Mutating a minibinder against GemA

The starting design is an 81-residue minibinder that lays its second and third helices against the GemA protein from Rhodocyclales. The target sequence shown may be just one domain of that protein.

Target: MAAHAPESVRIAARRRAIFAACRAAGIDDAMRRDIVRRVADRTSLTECSLVELGAVLNYLNQTQQGYAGRRRVTPAKDRAPLLGKIDALLAELHRVTGEPHTLKYADAIARRNGWAENIDFADATALHKIIGALNRTLQYKIAGD

Starting design: SEFEKLFEELKDAFKEALRKAYEEHGGNLSDVKAQILGSKAAKEMIELAKEYGKDTDDVAEEALEFIDRQIAIIKEEFKNR

Backbone model:
């Protein structure tokens, strides 16, 4: 779209691009809404300004690229069990250590190891690696140090 | 439902407006002009969704897909004239 296009045309184009990016990345409606709230502080794409839509699109494009060259589309149905396992491991770490372990802990593991920028954009391979790291940490804590 | 009836009416209005614009331009409507019509229609559909308490993101996605499909159809139709 030419840069001089009316604002309404640019808004529609950015919404279209965001929906396409979500489909390509396997981001479902709930995850998209979480991203929009996090990036733009809005409840939906239809409430976003042109600038806010640009920020959401930039976030999606940035997080889809290269964590050590590993970017793959992972359908939401295939992600859900892996995310569920991560949640279970974090809950078990909380139980064993007495300290809360939130998704921020898993995000840090992913980032520190170069597997993903955060859980939201980890592909299946990255999620499996994060699960492995959490499981190893849990076994270490169970063993008493 | 009343929403579904009105939504179909907006779809029909867009198809008619798009065809009329193509005919008025001798079958050679620019992409920008087609997108202006499309963005107006999408805005109307989103506003309808808001009025009836529908998920506006779902409606926006459906609206944009419908608009893109209709533009592709009419482009192909006039290409074969």
């Amino acid at each position: 779209m030419a840069a001089h296009a009316p604002e309404s045309v640019r808004i529609a184009a950015r919404r279209r691009a965001i929906f396409a990016a979500c489909r390509a990345a396997g981001i479902d409606d709930a995850m998209r809404r979480d991203i929009v709230r996090r990036v733009a502080d809005r409840t939906s794409l239809t409430e976003c300004s042109l600038v806010e839509l640009g920020a959401v699109l930039n976030y999606l494009n940035q997080t889809q690229q290269g964590y050590a060259g590993r970017r793959r589309v992972t359908p939401a149905k295939d992600r859900a069990p892996l995310l569920g396992k991560i949640d279970a491991l974090l809950a078990e770490l909380h139980r064993v250590t007495g300290e809360p372990h939130t998704l921020k802990y898993a995000d840090a593991i992913a980032r520190r190891n170069g597997w993903a920028e955060n859980i939201d954009f980890a592909d299946a391979t990255a999620l499996h690696k994060i699960i492995g790291a959490l499981n190893r940490t849990l076994q270490y804590k169970i063993a008493g140090d | 439902s009343e929403f579904e009836k009105l939504f179909e009416e907006l779809k029909d209005a867009f198809k008619e407006a798009l065809r009329k614009a193509y005919e008025e331009h001798g079958g050679n409507l620019s992409d920008v002009k087609a997108q202006i019509l499309g963005s107006k229609a999408a805005k109307e559909m989103i506003e309808l969704a808001k009025e009836y308490g529908k998920d506006t993101d779902d409606v926006a996605e459906e609206a944009l897909e419908f608009i893109d499909r209709q533009i592709a159809i009419i482009k192909e139709e006039f290409k074969n004239r």

From helix 2, the binder's Q35, I36 and S39 meet the target's P6, S8 and V9. From helix 3, A60, E61 and L64 lie against the target's F19, while T56 and D57 sit by the stretch from S44 to T46. The site is rich in arginine, and the binder's D55, D57, E61, E65 and D68 form salt bridges with the target's R33, R32, R23 and R16.

All the structures and binding outcomes here come from computation, and none has been measured. Each candidate carries one or two binder mutations and is compared with the working design, the best one so far.

The first candidate, D57P, is computed to be strongly unfavorable. D57, early in helix 3, forms a salt bridge with the target's R32 and hydrogen-bonds to the backbone of L45 and T46. Proline has no charge or polar side chain to do either job, and the candidate has no reliable predicted pose.

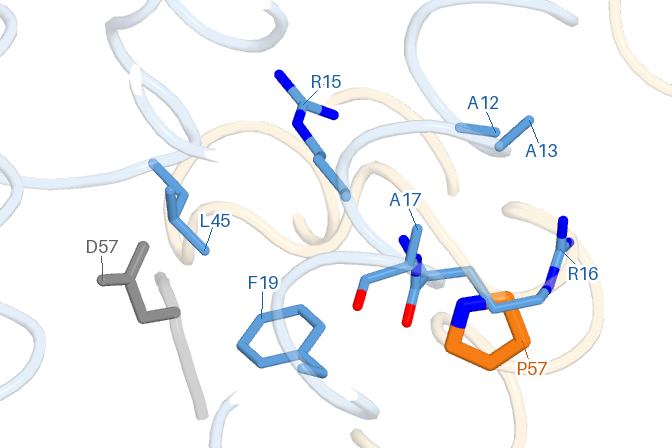
D57P overlaid on the earlier design's pose near target R15, F19 and L45, with the old side chain gray, the new one orange and target residues blue. In every panel, a dashed line is a polar contact in that particular model; the discussion ignores those that don't recur across predictions.

S39A+D55W is also computed to be strongly unfavorable. Alanine removes the helix 2 hydroxyl that bonds to the target's S8, and tryptophan replaces the loop aspartate that pairs with its R33. No dependable pose emerges, and this candidate alone cannot separate the two effects.

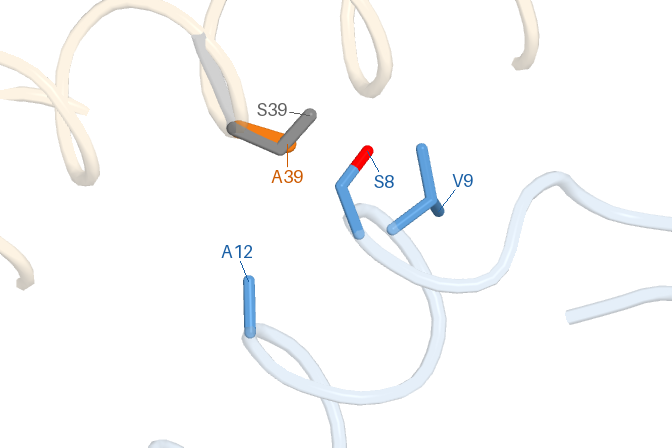
S39A overlaid on the earlier design's pose, beside target S8, V9 and A12.

L64A is computed to be unfavorable. The helix 3 leucine rests against the target's R15, R16 and F19, where a nonpolar side chain suits both the aromatic ring and the arginines' carbon stems. Alanine probably leaves that space underfilled, though the pose is too uncertain to show it.

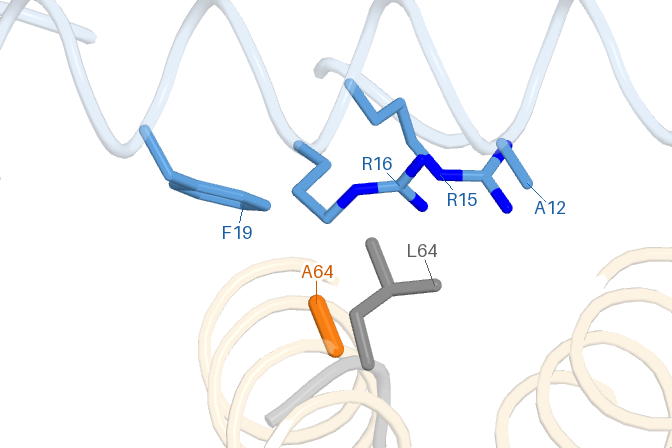
L64A with target A12, R15, R16 and F19.

One helical turn back, A60L is computed to be strongly favorable. Alanine reaches only the target's F19, whereas leucine touches R15 and T46 as well, apparently filling spare room between them. Nearby hydrogen bonds rearrange: the binder's T56 and D57 each gain one to the target's S44, and D57 gives up its bond to the T46 backbone. A60L enters the working design.

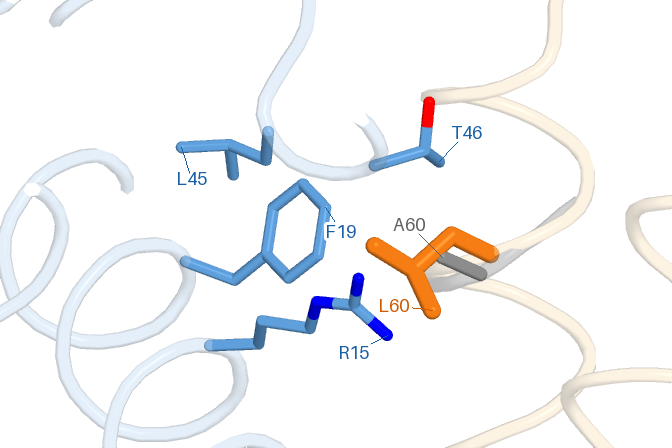
A60L among target R15, F19, L45 and T46.

The charge reversal D68K is computed to be strongly unfavorable. D68, farther along helix 3, lies against the target's R16 and forms a salt bridge with it. Lysine would set one positive charge beside another, a likely reason the binder no longer finds a convincing placement.

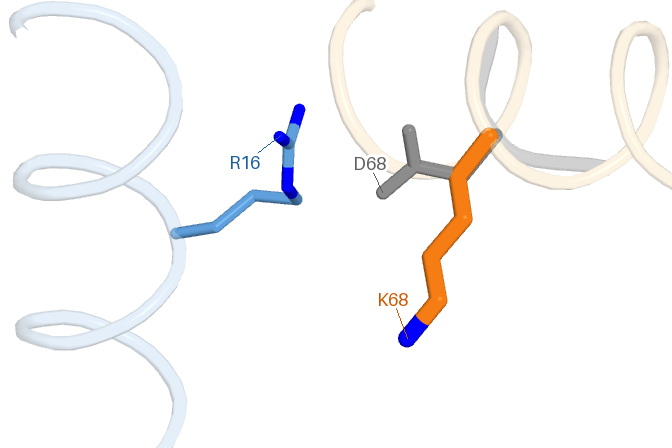
D68K next to target R16.

For S39D, the computed effect is unfavorable. In the working design, serine touches the target's S8 and bonds to its backbone. Aspartate still touches and hydrogen-bonds to S8, but the binder's L64 loses contact with the target's R15. A charged group may fit awkwardly here, although the contacts give no firm explanation.

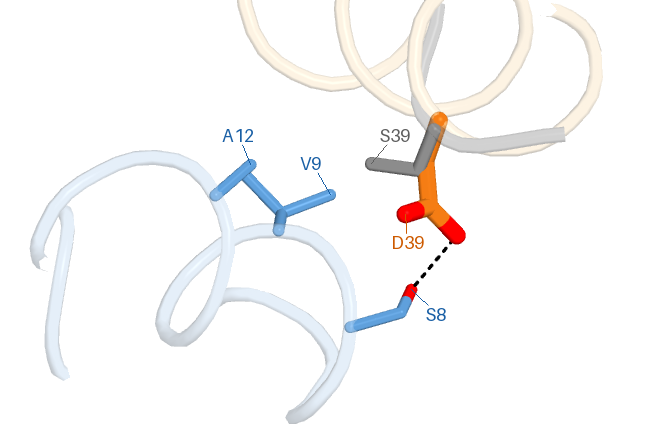
S39D near target S8, V9 and A12.

D57H+E61W is computed to be strongly unfavorable, with no trustworthy pose. Two helix 3 acids become rings: D57, which pairs with the target's R32 and bonds to S44 and L45, and E61, which leans on F19 and pairs with R23. Lost charge or added bulk at either position could be responsible.

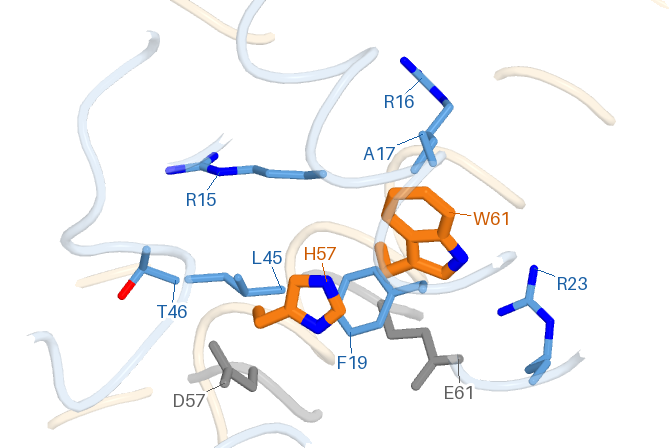
D57H+E61W overlaid on the earlier design's pose, with target residues including F19, R23, L45 and T46.

Next comes D55N, computed to be strongly unfavorable. Asparagine is nearly the same shape as aspartate and still reaches the target's R33, but the salt bridge becomes a neutral hydrogen bond. So large an effect from so small a change suggests that the negative charge itself matters in this loop.

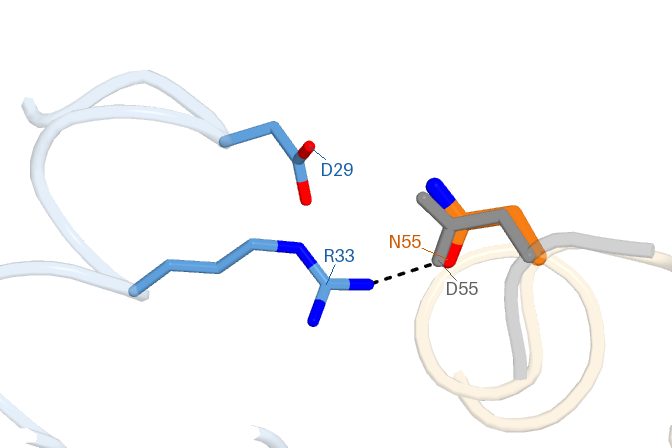
D55N with target D29 and R33.

I67T is computed to be favorable. The helix 3 isoleucine only grazes the target's R16, and threonine makes no lasting contact with the target, while the binder's Q35 loses its hydrogen bond to R16. These contacts do not explain the gain. I67T joins A60L in the working design.

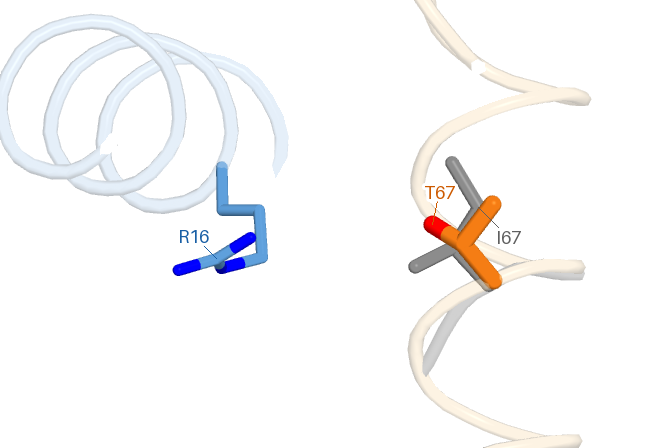
I67T near target R16.

The substitution L64V is computed to be strongly unfavorable, and its pose is unresolved. Valine stays nonpolar, but it is shorter than leucine and branches next to the backbone, which helices tolerate less well. As with alanine, it probably cannot cover the target's R15, R16 and F19.

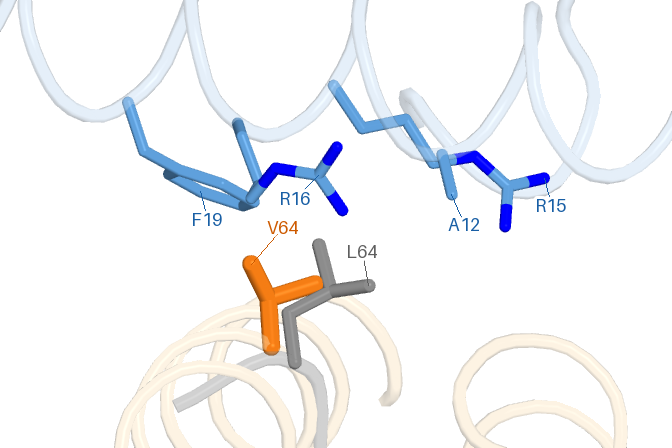
L64V facing target A12, R15, R16 and F19.

D57L is computed to be strongly unfavorable, again without a credible pose. Leucine can neither pair with the target's R32 nor accept hydrogen bonds from S44 and the L45 backbone. Taken with the proline and histidine candidates, this points to a spot that needs a compact, negatively charged group.

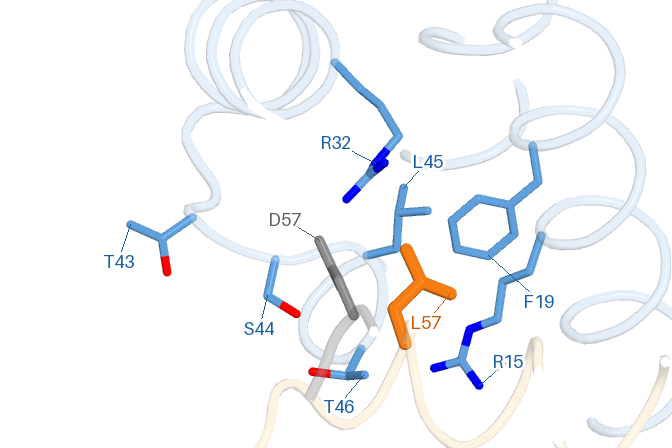
D57L overlaid on the earlier design's pose, by target R32 and the stretch from T43 to T46.

Together, V32W+D55E are computed to be unfavorable. On helix 2, valine only brushes the target's P6 and V9, while tryptophan spreads over H4, A5 and P6, and the binder's K50 picks up a salt bridge to the target's E47. In the loop, however, glutamate hardly reaches R33 despite keeping the charge. Losing that pairing may outweigh the new contacts, but neither mutation is tested alone.

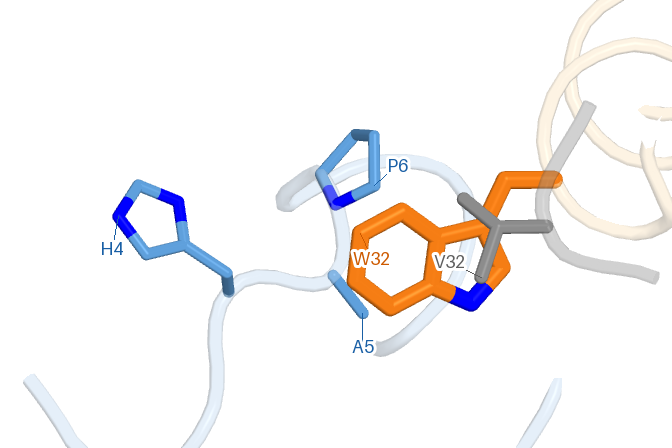
V32W beside target H4, A5 and P6.

I36L is computed to be about neutral. Isoleucine on helix 2 touches the target's P6; leucine adds V9, and the binder's V32 settles against P6. Either nonpolar shape seems to suit this patch, and the extra contact brings no clear predicted benefit. The working design keeps isoleucine.

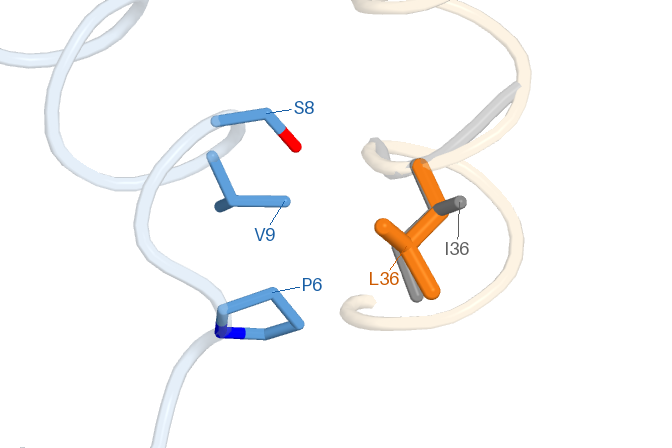
I36L with target P6, S8 and V9.

The pair D55E+L64F is computed to be strongly unfavorable and yields no reliable pose. It lengthens the partner of the target's R33 and puts a rigid ring where leucine meets R15, R16 and F19. D55E also appears in the milder loss with V32W, which hints that phenylalanine fits poorly, without isolating its effect.

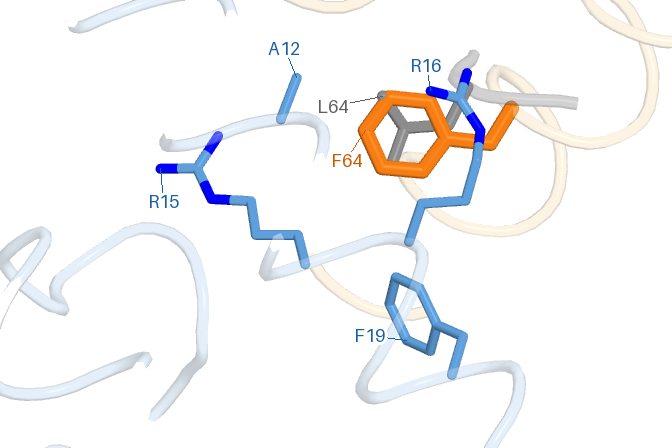
L64F among target A12, R15, R16 and F19.

S39A+K43E, both on helix 2, is computed to be favorable. Alanine keeps the contact serine has with the target's S8. Lysine at 43 has no stable partner on the target, whereas glutamate forms a salt bridge with R15. That new pairing is a plausible source of the gain, though the mutations are only judged together. Alanine is evidently tolerated here, which makes D55W the likelier cause of the earlier S39A+D55W loss. Both S39A and K43E are carried forward.

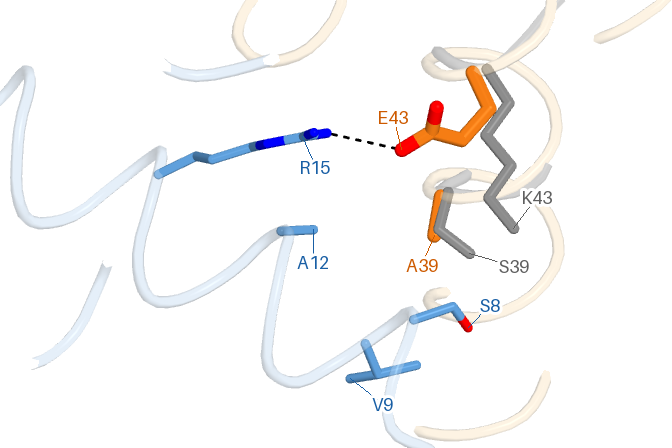
S39A+K43E with target S8, V9, A12 and R15.

With T56Q, the computed outcome is essentially unchanged. At the start of helix 3, threonine hydrogen-bonds to the target's S44 and T46 and rests on T46. Glutamine drops the S44 bond but keeps the T46 interactions, suggesting some freedom among polar side chains. Threonine stays.

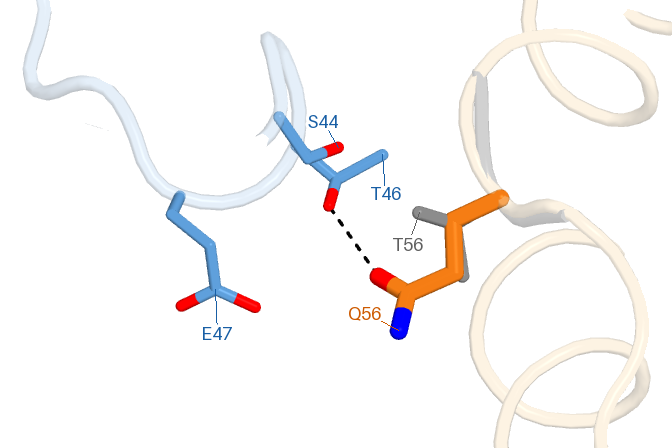
T56Q near target S44, T46 and E47.

The best design overall is S39A+K43E+A60L+I67T. It is predicted to bind much better than the starting design, and its modelled interface is confident.

Final design: SEFEKLFEELKDAFKEALRKAYEEHGGNLSDVKAQILGAKAAEEMIELAKEYGKDTDDVLEEALEFTDRQIAIIKEEFKNR

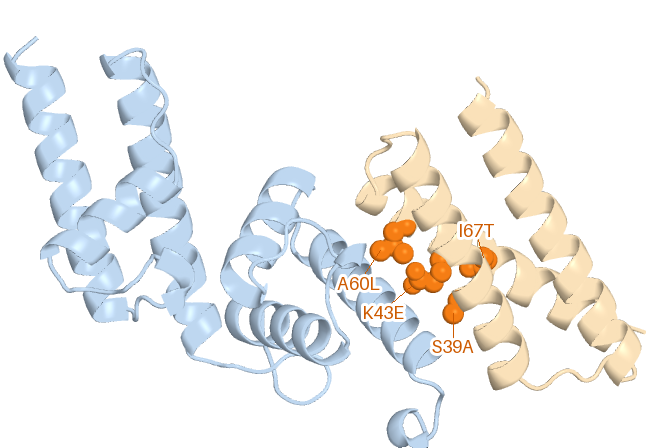
The final complex, with the target pale blue, the binder pale orange and the side chains that differ from the start as orange spheres.

Against this target, the predictions favor a nonpolar center surrounded by acids. The center is leucine at binder positions 60 and 64, covering the target's F19 and the neighboring R15, R16 and T46. Around it, they favor aspartate at 55 for the target's R33, at 57 for R32 and the S44 and L45 hydrogen bonds, and at 68 for R16. Glutamate at 43, facing R15, is favored in combination with alanine at 39. The binder's E61 and E65 pair with the target's R23 in the final model, but their individual value is untested.

There is more latitude at 36, where isoleucine or leucine serves, and at 56, where threonine or glutamine does. Threonine is preferred to isoleucine at 67, for reasons the contacts leave open. The predictions argue against shrinking L64, placing aspartate at 39, or removing or reversing the charges at 55, 57 and 68. Even swapping D55 for glutamate calls for caution, since both candidates that carry it are computed to be unfavorable.